Mutating a helical minibinder against a STAS-like domain protein

The target is a STAS-like domain-containing protein from Staphylococcaceae.

Target sequence: MVRKKTLVVSEYVDGFVYNKQGDIIYNEISRILLNNEAVEISLENVNVVTSSFLNSAFVRFTDYLTFNEFKQKLIFKNGQPHVINMIKDRIIFAYQSNSKKIVKR

Starting binder: SRRRREELIEILERAVRKYAKNEEEARKFLRELIRNAPLSLKEIAQALAELQARIYQEISDKELRFRLERIIDAMIEEIEKAEA

Structure prediction before any mutation:
């Protein structure tokens, strides 16, 4: 059984434009992942977003999760197609753009 | 209003495209807009968010799209500084 919790983004912030709004969501995801294996991120009522918000809220996790870990831990649902596509494009771009973080021994 | 919002989106789109390769000039443009125009920071931020949605929907070239989004990111940073 995979322990997971649902986060409804629109319940925590009243807009999806600023980095500060993204920071709130990032912190809540981080808190959930301390005690759960995954978070279901519900994007209901998230209609207009910026790359600033998406970067601060979600893309930051690419800095320390592998692509497989990201897909397993951050599960997006209830989003409008354009919002979901923006997120996917930015996550894929981040992993393509990451220089290899090879652990040097 | 809808017409006022559309005019603002058009102004911002022209600036984002004009300064696509010069982030600092884009920031200067936005600081001047904040200082001189009778617009709230909220109105400008909302117009930038709507502009970003249009860019994503209308531009298929991912390199161009990310470049323009980077300029919008810089402008949003200026708004957040002005609110602080």

All structures and binding outcomes here were computed, and none was measured in an assay.

Round 1 introduced A49Q/R65F into the starting binder, the initial reference. Binder A49 grazed target V17 and V48 through T50, while R65 formed a salt bridge with target D89. The pair was strongly disfavored by the calculation. No reliable binding mode emerged, leaving crowding and lost charge pairing as possible causes.

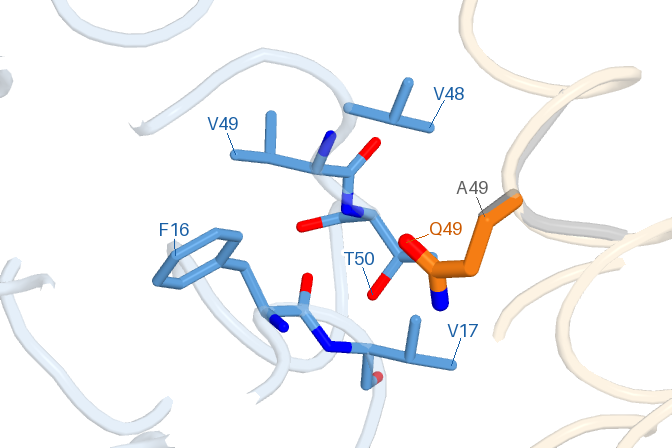
A49Q overlaid on the earlier pose near target V17 and V48 through T50, with the old side chain gray, the new one orange and target residues blue. Each close-up shows one of several predicted models, with close polar atoms joined by dashes; the text counts only contacts that most of the models share.

Round 2 tried I11K in helix 1, where the isoleucine had no consistent target contact. The prediction was essentially unchanged. Lysine stayed out of the interface too, and the reference was retained.

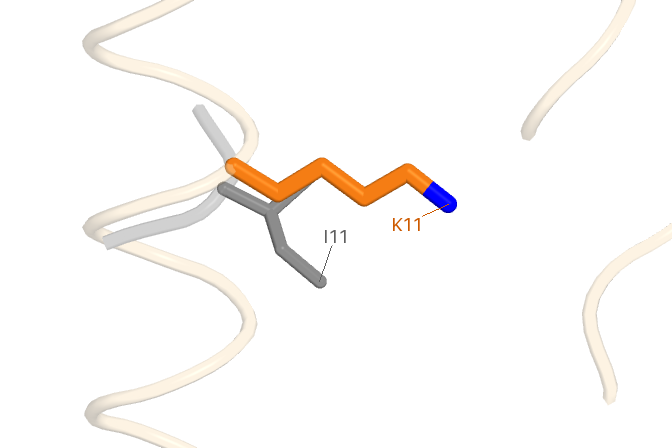
I11K, with no target residue close enough to draw.

Round 3 combined F66L/I79M in helix 4. F66 had rested against target R90 and F93, and I79 against target Y18. The variant came out behind in the prediction. Methionine still met Y18, but leucine reached only F93, suggesting that it covered this patch less well than a ring.

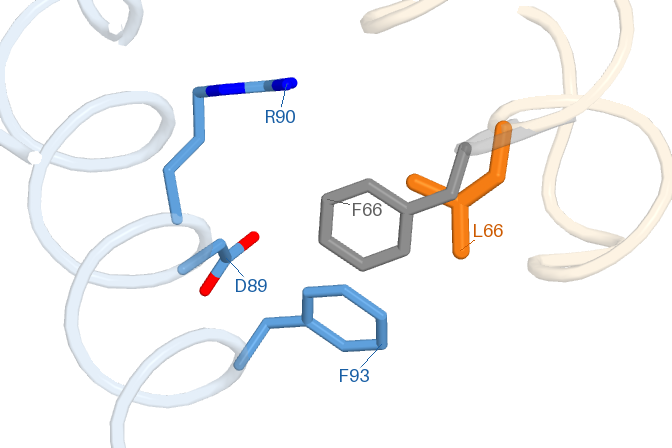
F66L beside target D89, R90 and F93.

Round 4 tested Q52R/R65N. Q52, in helix 3, had touched target T50 and M86 and hydrogen-bonded to S51, and R65 had paired with target D89. This was computed to be highly unfavorable. The binder could not be placed with confidence, so neither mutation could be blamed individually.

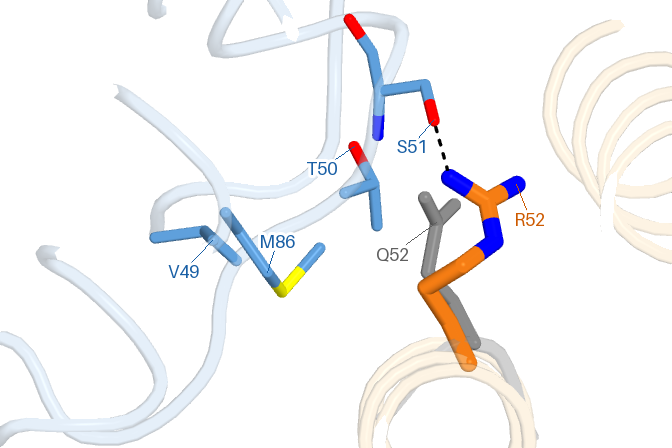
Q52R near target V49, T50, S51 and M86.

Round 5 made A45W/Y56F in helix 3. A45 had touched target Y18, while Y56 lay along target N85, M86 and D89 with hydrogen bonds to each. The calculation disfavored the pair. Phenylalanine kept the packing without those bonds, tryptophan met target V17 instead of Y18, and binder E80 lost some contact with target N19. The bulky indole may have disturbed that end of the interface.

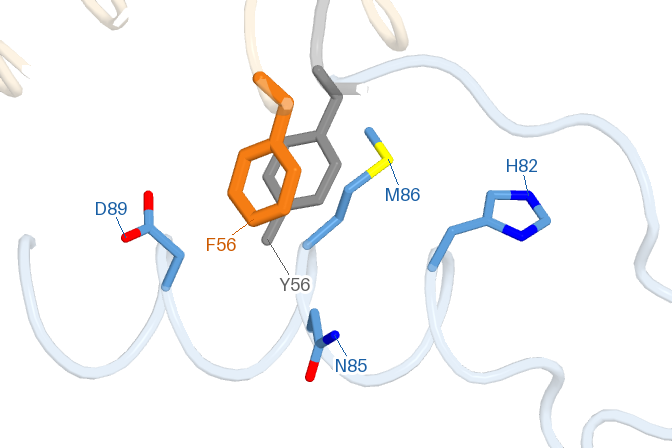
Y56F against target H82, N85, M86 and D89.

Round 6 brought D73K/E80A to helix 4. D73 had hydrogen-bonded to target S51 and S52, and E80 to target N19 and the K20 backbone. The variant fell far behind in the prediction. No dependable complex was found, plausibly because both carboxylates had anchored the helix by accepting hydrogen bonds.

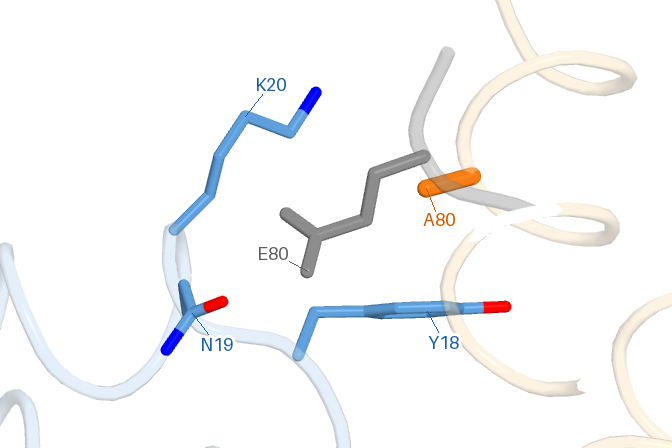
E80A near target Y18, N19 and K20.

Round 7 shortened a side chain touching target Y18 with I79V. The computed outcome was about level, and the reference stayed. Valine still reached the ring. Binder Q52, R65 and F66 lost contacts with target M86, D89 and R90 respectively, so losing these alone need not explain a setback.

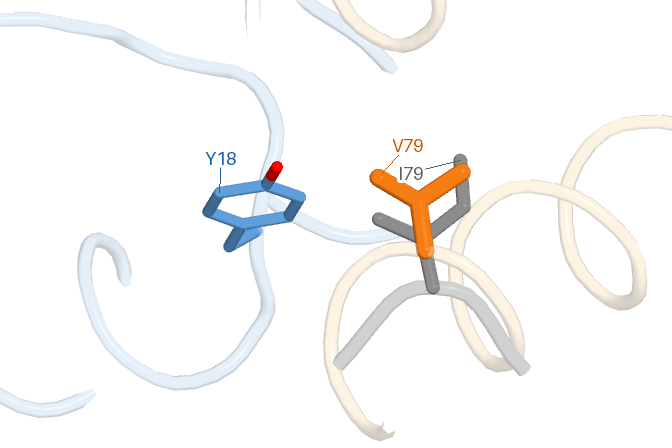
I79V beside target Y18.

Round 8 took R65F alone, replacing the partner of target D89. It was computed to be unfavorable. Phenylalanine found no lasting contact, probably being a poor neighbor for a carboxylate. The penalty was smaller than in round 1, implying that A49Q had added harm there.

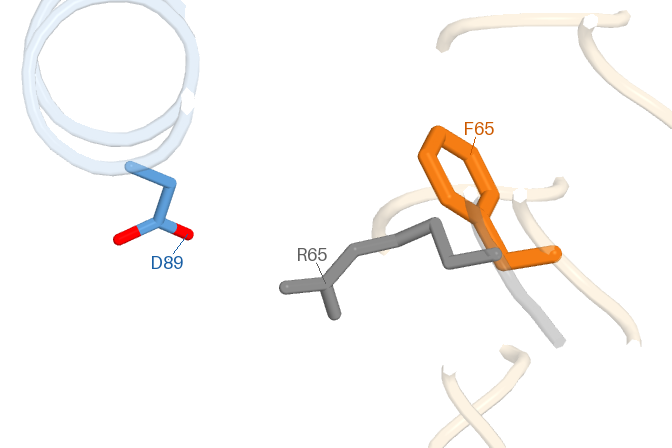
R65F near target D89.

Round 9 placed L41W/E77Y at positions that only brushed target Y18 and N19, respectively. The calculation showed no real preference, leaving the reference in place. Both rings remained peripheral, apparently adding little useful surface.

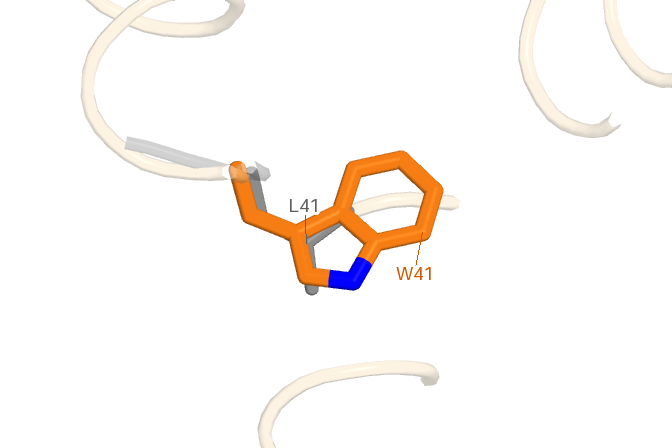
L41W, with no target residue within drawing range.

Round 10 tried Q52Y, where glutamine had met target T50, S51 and M86. The calculation strongly disfavored it. Tyrosine touched those residues and target V49, and hydrogen-bonded to target R90. These contacts did not explain the result, though a rigid ring may have been too bulky here.

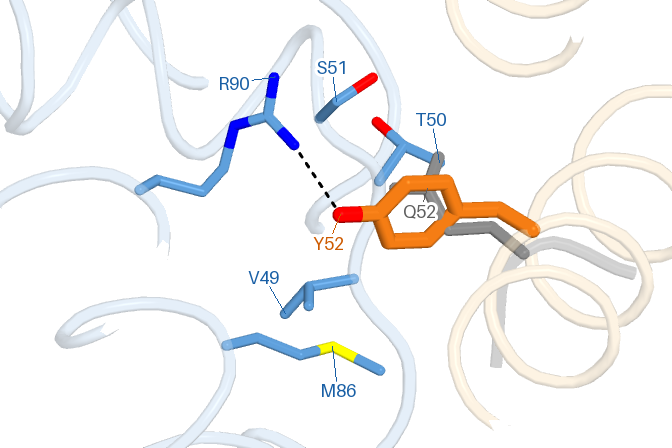
Q52Y among target V49, T50, S51, M86 and R90.

Round 11 paired A49Y/Y56L. A49 had been close to target V48 through T50, and Y56 had covered target N85, M86 and D89. The pair was computed to be very unfavorable. No trustworthy placement resulted. As in round 1, enlarging A49 may have held the surfaces apart, though the loss of the ring at 56 could also have mattered.

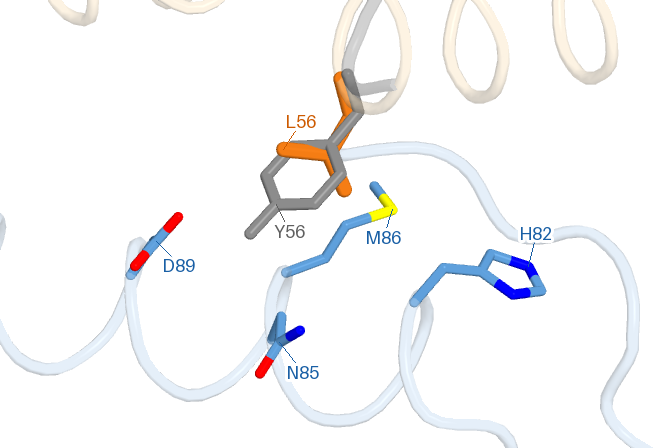
Y56L overlaid on the earlier pose near target H82, N85, M86 and D89.

Round 12 combined Y56F/E69Y. Y56 had supplied packing and hydrogen bonds around target M86, and E69 a salt bridge to target R90. This variant came out ahead in the prediction and became the reference. F56 kept the packing, Y69 settled against target S51, and binder D73 gained a hydrogen bond to target N55. The closer fit may have outweighed the lost polar contacts, but neither mutation was tested alone.

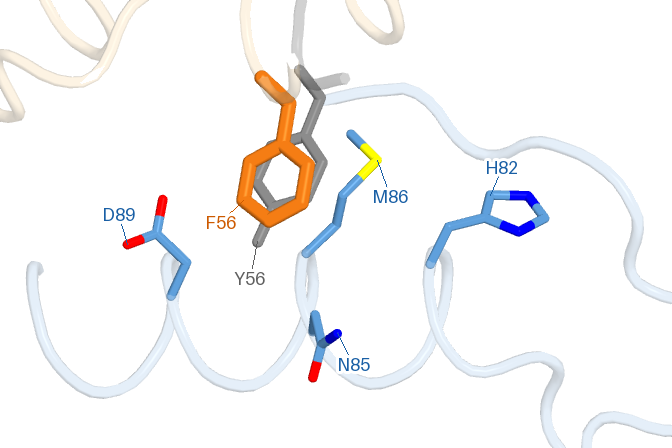
Y56F alongside target H82, N85, M86 and D89.

Round 13 introduced E63R/F66L. E63 had skimmed target F93 and K100, while F66 now touched target D89, R90 and F93. The change was expected to reduce affinity sharply. Arginine made no consistent contact, and leucine again held only F93. Reduced coverage, and perhaps repulsion between R63 and target K100, could account for it.

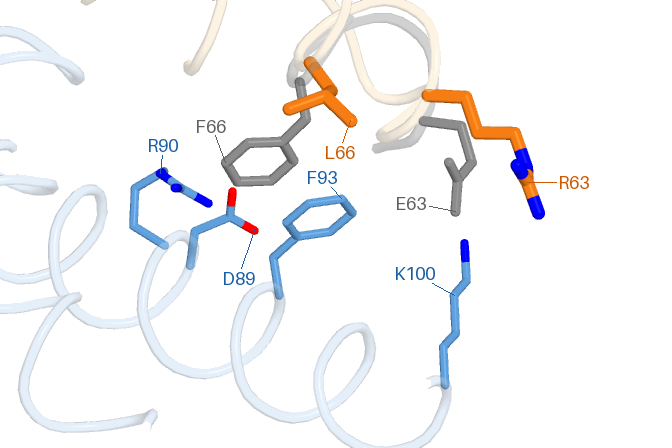
F66L and E63R near target D89, R90, F93 and K100.

Round 14 tested K42H/E80D. K42 had grazed target Y18, while E80 touched that ring and hydrogen-bonded to target N19 and the K20 backbone. The variant landed far behind in the prediction. Histidine lost touch with the target, and aspartate traded the hydrogen bonds for a salt bridge to K20. It was probably too short to do glutamate's job.

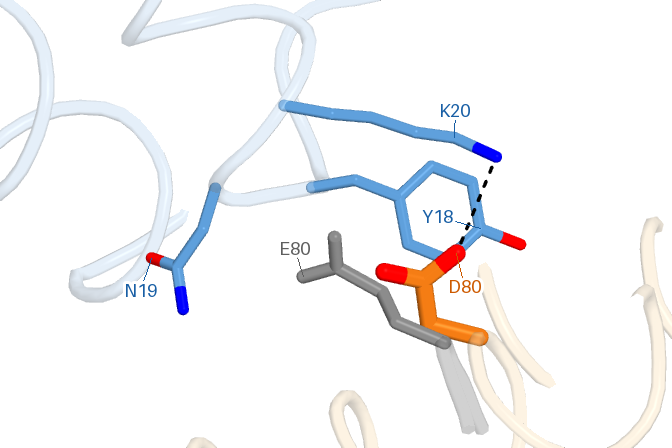
E80D beside target Y18, N19 and K20.

Round 15 made F66H, changing the ring against target D89, R90 and F93. The calculation favored it, and it became the reference. Histidine preserved that packing and hydrogen-bonded to D89, while binder K62 gained a hydrogen bond to target Q96. A flat, polar ring seemed well matched to this partly charged, partly aromatic patch.

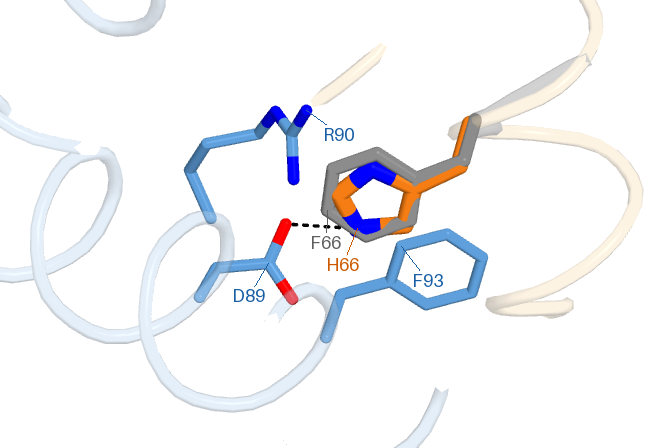
F66H against target D89, R90 and F93.

Round 16 tried F56L/R65Q. F56 had lain over target N85, M86 and D89, and R65 had paired with D89. The combination was computed to be strongly unfavorable. Leucine touched the same residues, but glutamine hardly reached D89. Binder K62 swung to D89, abandoning target F93 and Q96. Weaker packing and this rearrangement may both have contributed.

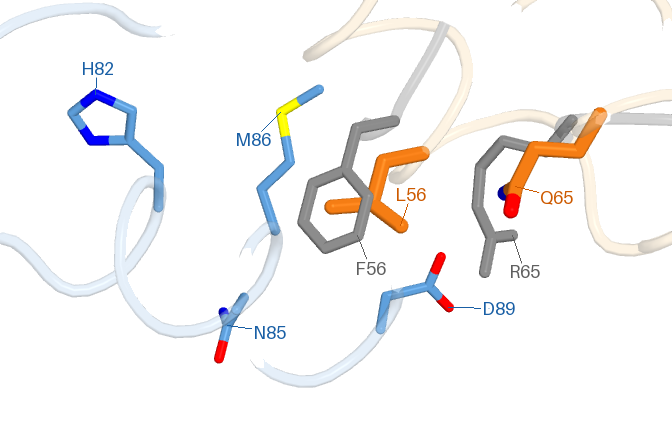
F56L and R65Q near target H82, N85, M86 and D89.

Round 17 introduced F56H/K62H, replacing the ring over target M86 and the lysine that met target F93 and Q96. The calculation disfavored the pair. Both histidines kept the old contacts, and H56 added a hydrogen bond to target D89. The contacts offered no clear explanation, although burying a more polar ring against methionine could have been costly.

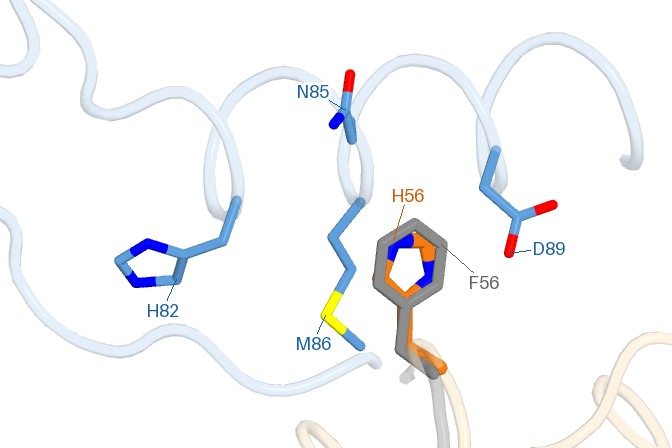
F56H beside target H82, N85, M86 and D89.

Round 18 changed the binder's C-terminus with E83L/A84E. E83 had hydrogen-bonded to target Y18 and paired with target K20, while A84 had no regular contact. This was expected to enhance affinity and became the reference. Leucine leaned on Y18, and E84 took over the K20 salt bridge. Together they appeared to add nonpolar contact without giving up the charge pair.

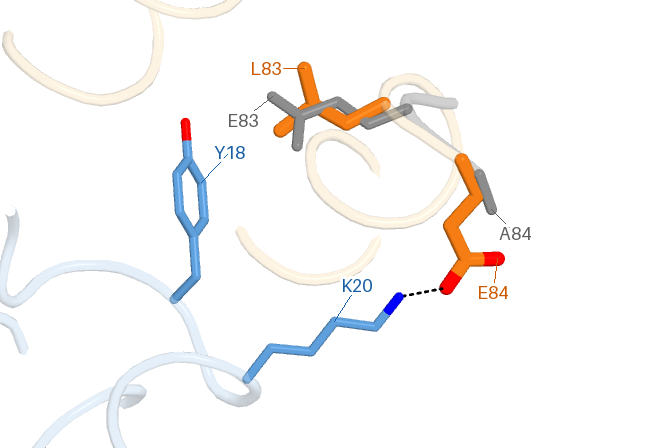
E83L and A84E beside target Y18 and K20.

Round 19 tested Q57R/R65E. Q57 had no persistent target contact, and R65 still paired with target D89. The variant came out behind in the prediction. R57 stayed unengaged, while E65 put a negative charge beside D89, which was likely repulsive. Binder K62 again left target F93 and Q96 for D89.

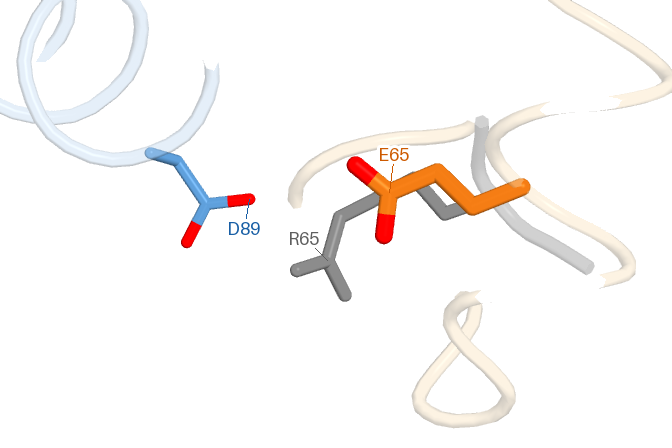
R65E near target D89.

The best design was that of round 18, carrying Y56F/F66H/E69Y/E83L/A84E. It came out far ahead of the start in the prediction, with a confidently modelled interface.

Final binder: SRRRREELIEILERAVRKYAKNEEEARKFLRELIRNAPLSLKEIAQALAELQARIFQEISDKELRHRLYRIIDAMIEEIEKALE

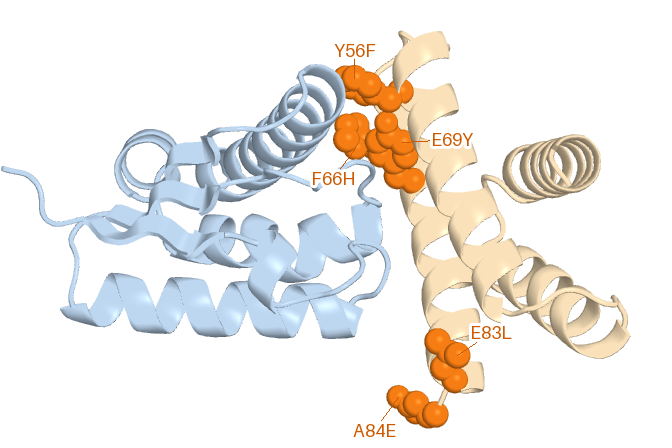
The final complex, with the target pale blue, the binder pale orange and the changed side chains as orange spheres.

Overall, the predictions favored nonpolar side chains around target Y18, supplied by binder A45, I76, I79 (or valine) and L83. Beside them, E80 provided the reach to hydrogen-bond with target N19 and the K20 backbone, and E84 paired with the K20 side chain. At the center, the preferred design had D73 bonding to target S51, S52 and N55, with Q52 and Y69 against S51. Around target M86, D89 and F93, it had phenylalanine at 56, lysine at 62, arginine at 65 and histidine at 66.

The calculations argued against bulk at binder positions 45, 49 and 52, leucine at 56 or 66, lysine at 73, a shorter residue at 80 and any tested replacement of R65. Most of those warnings came from paired mutations, so they are less certain than the evidence against Q52Y and R65F.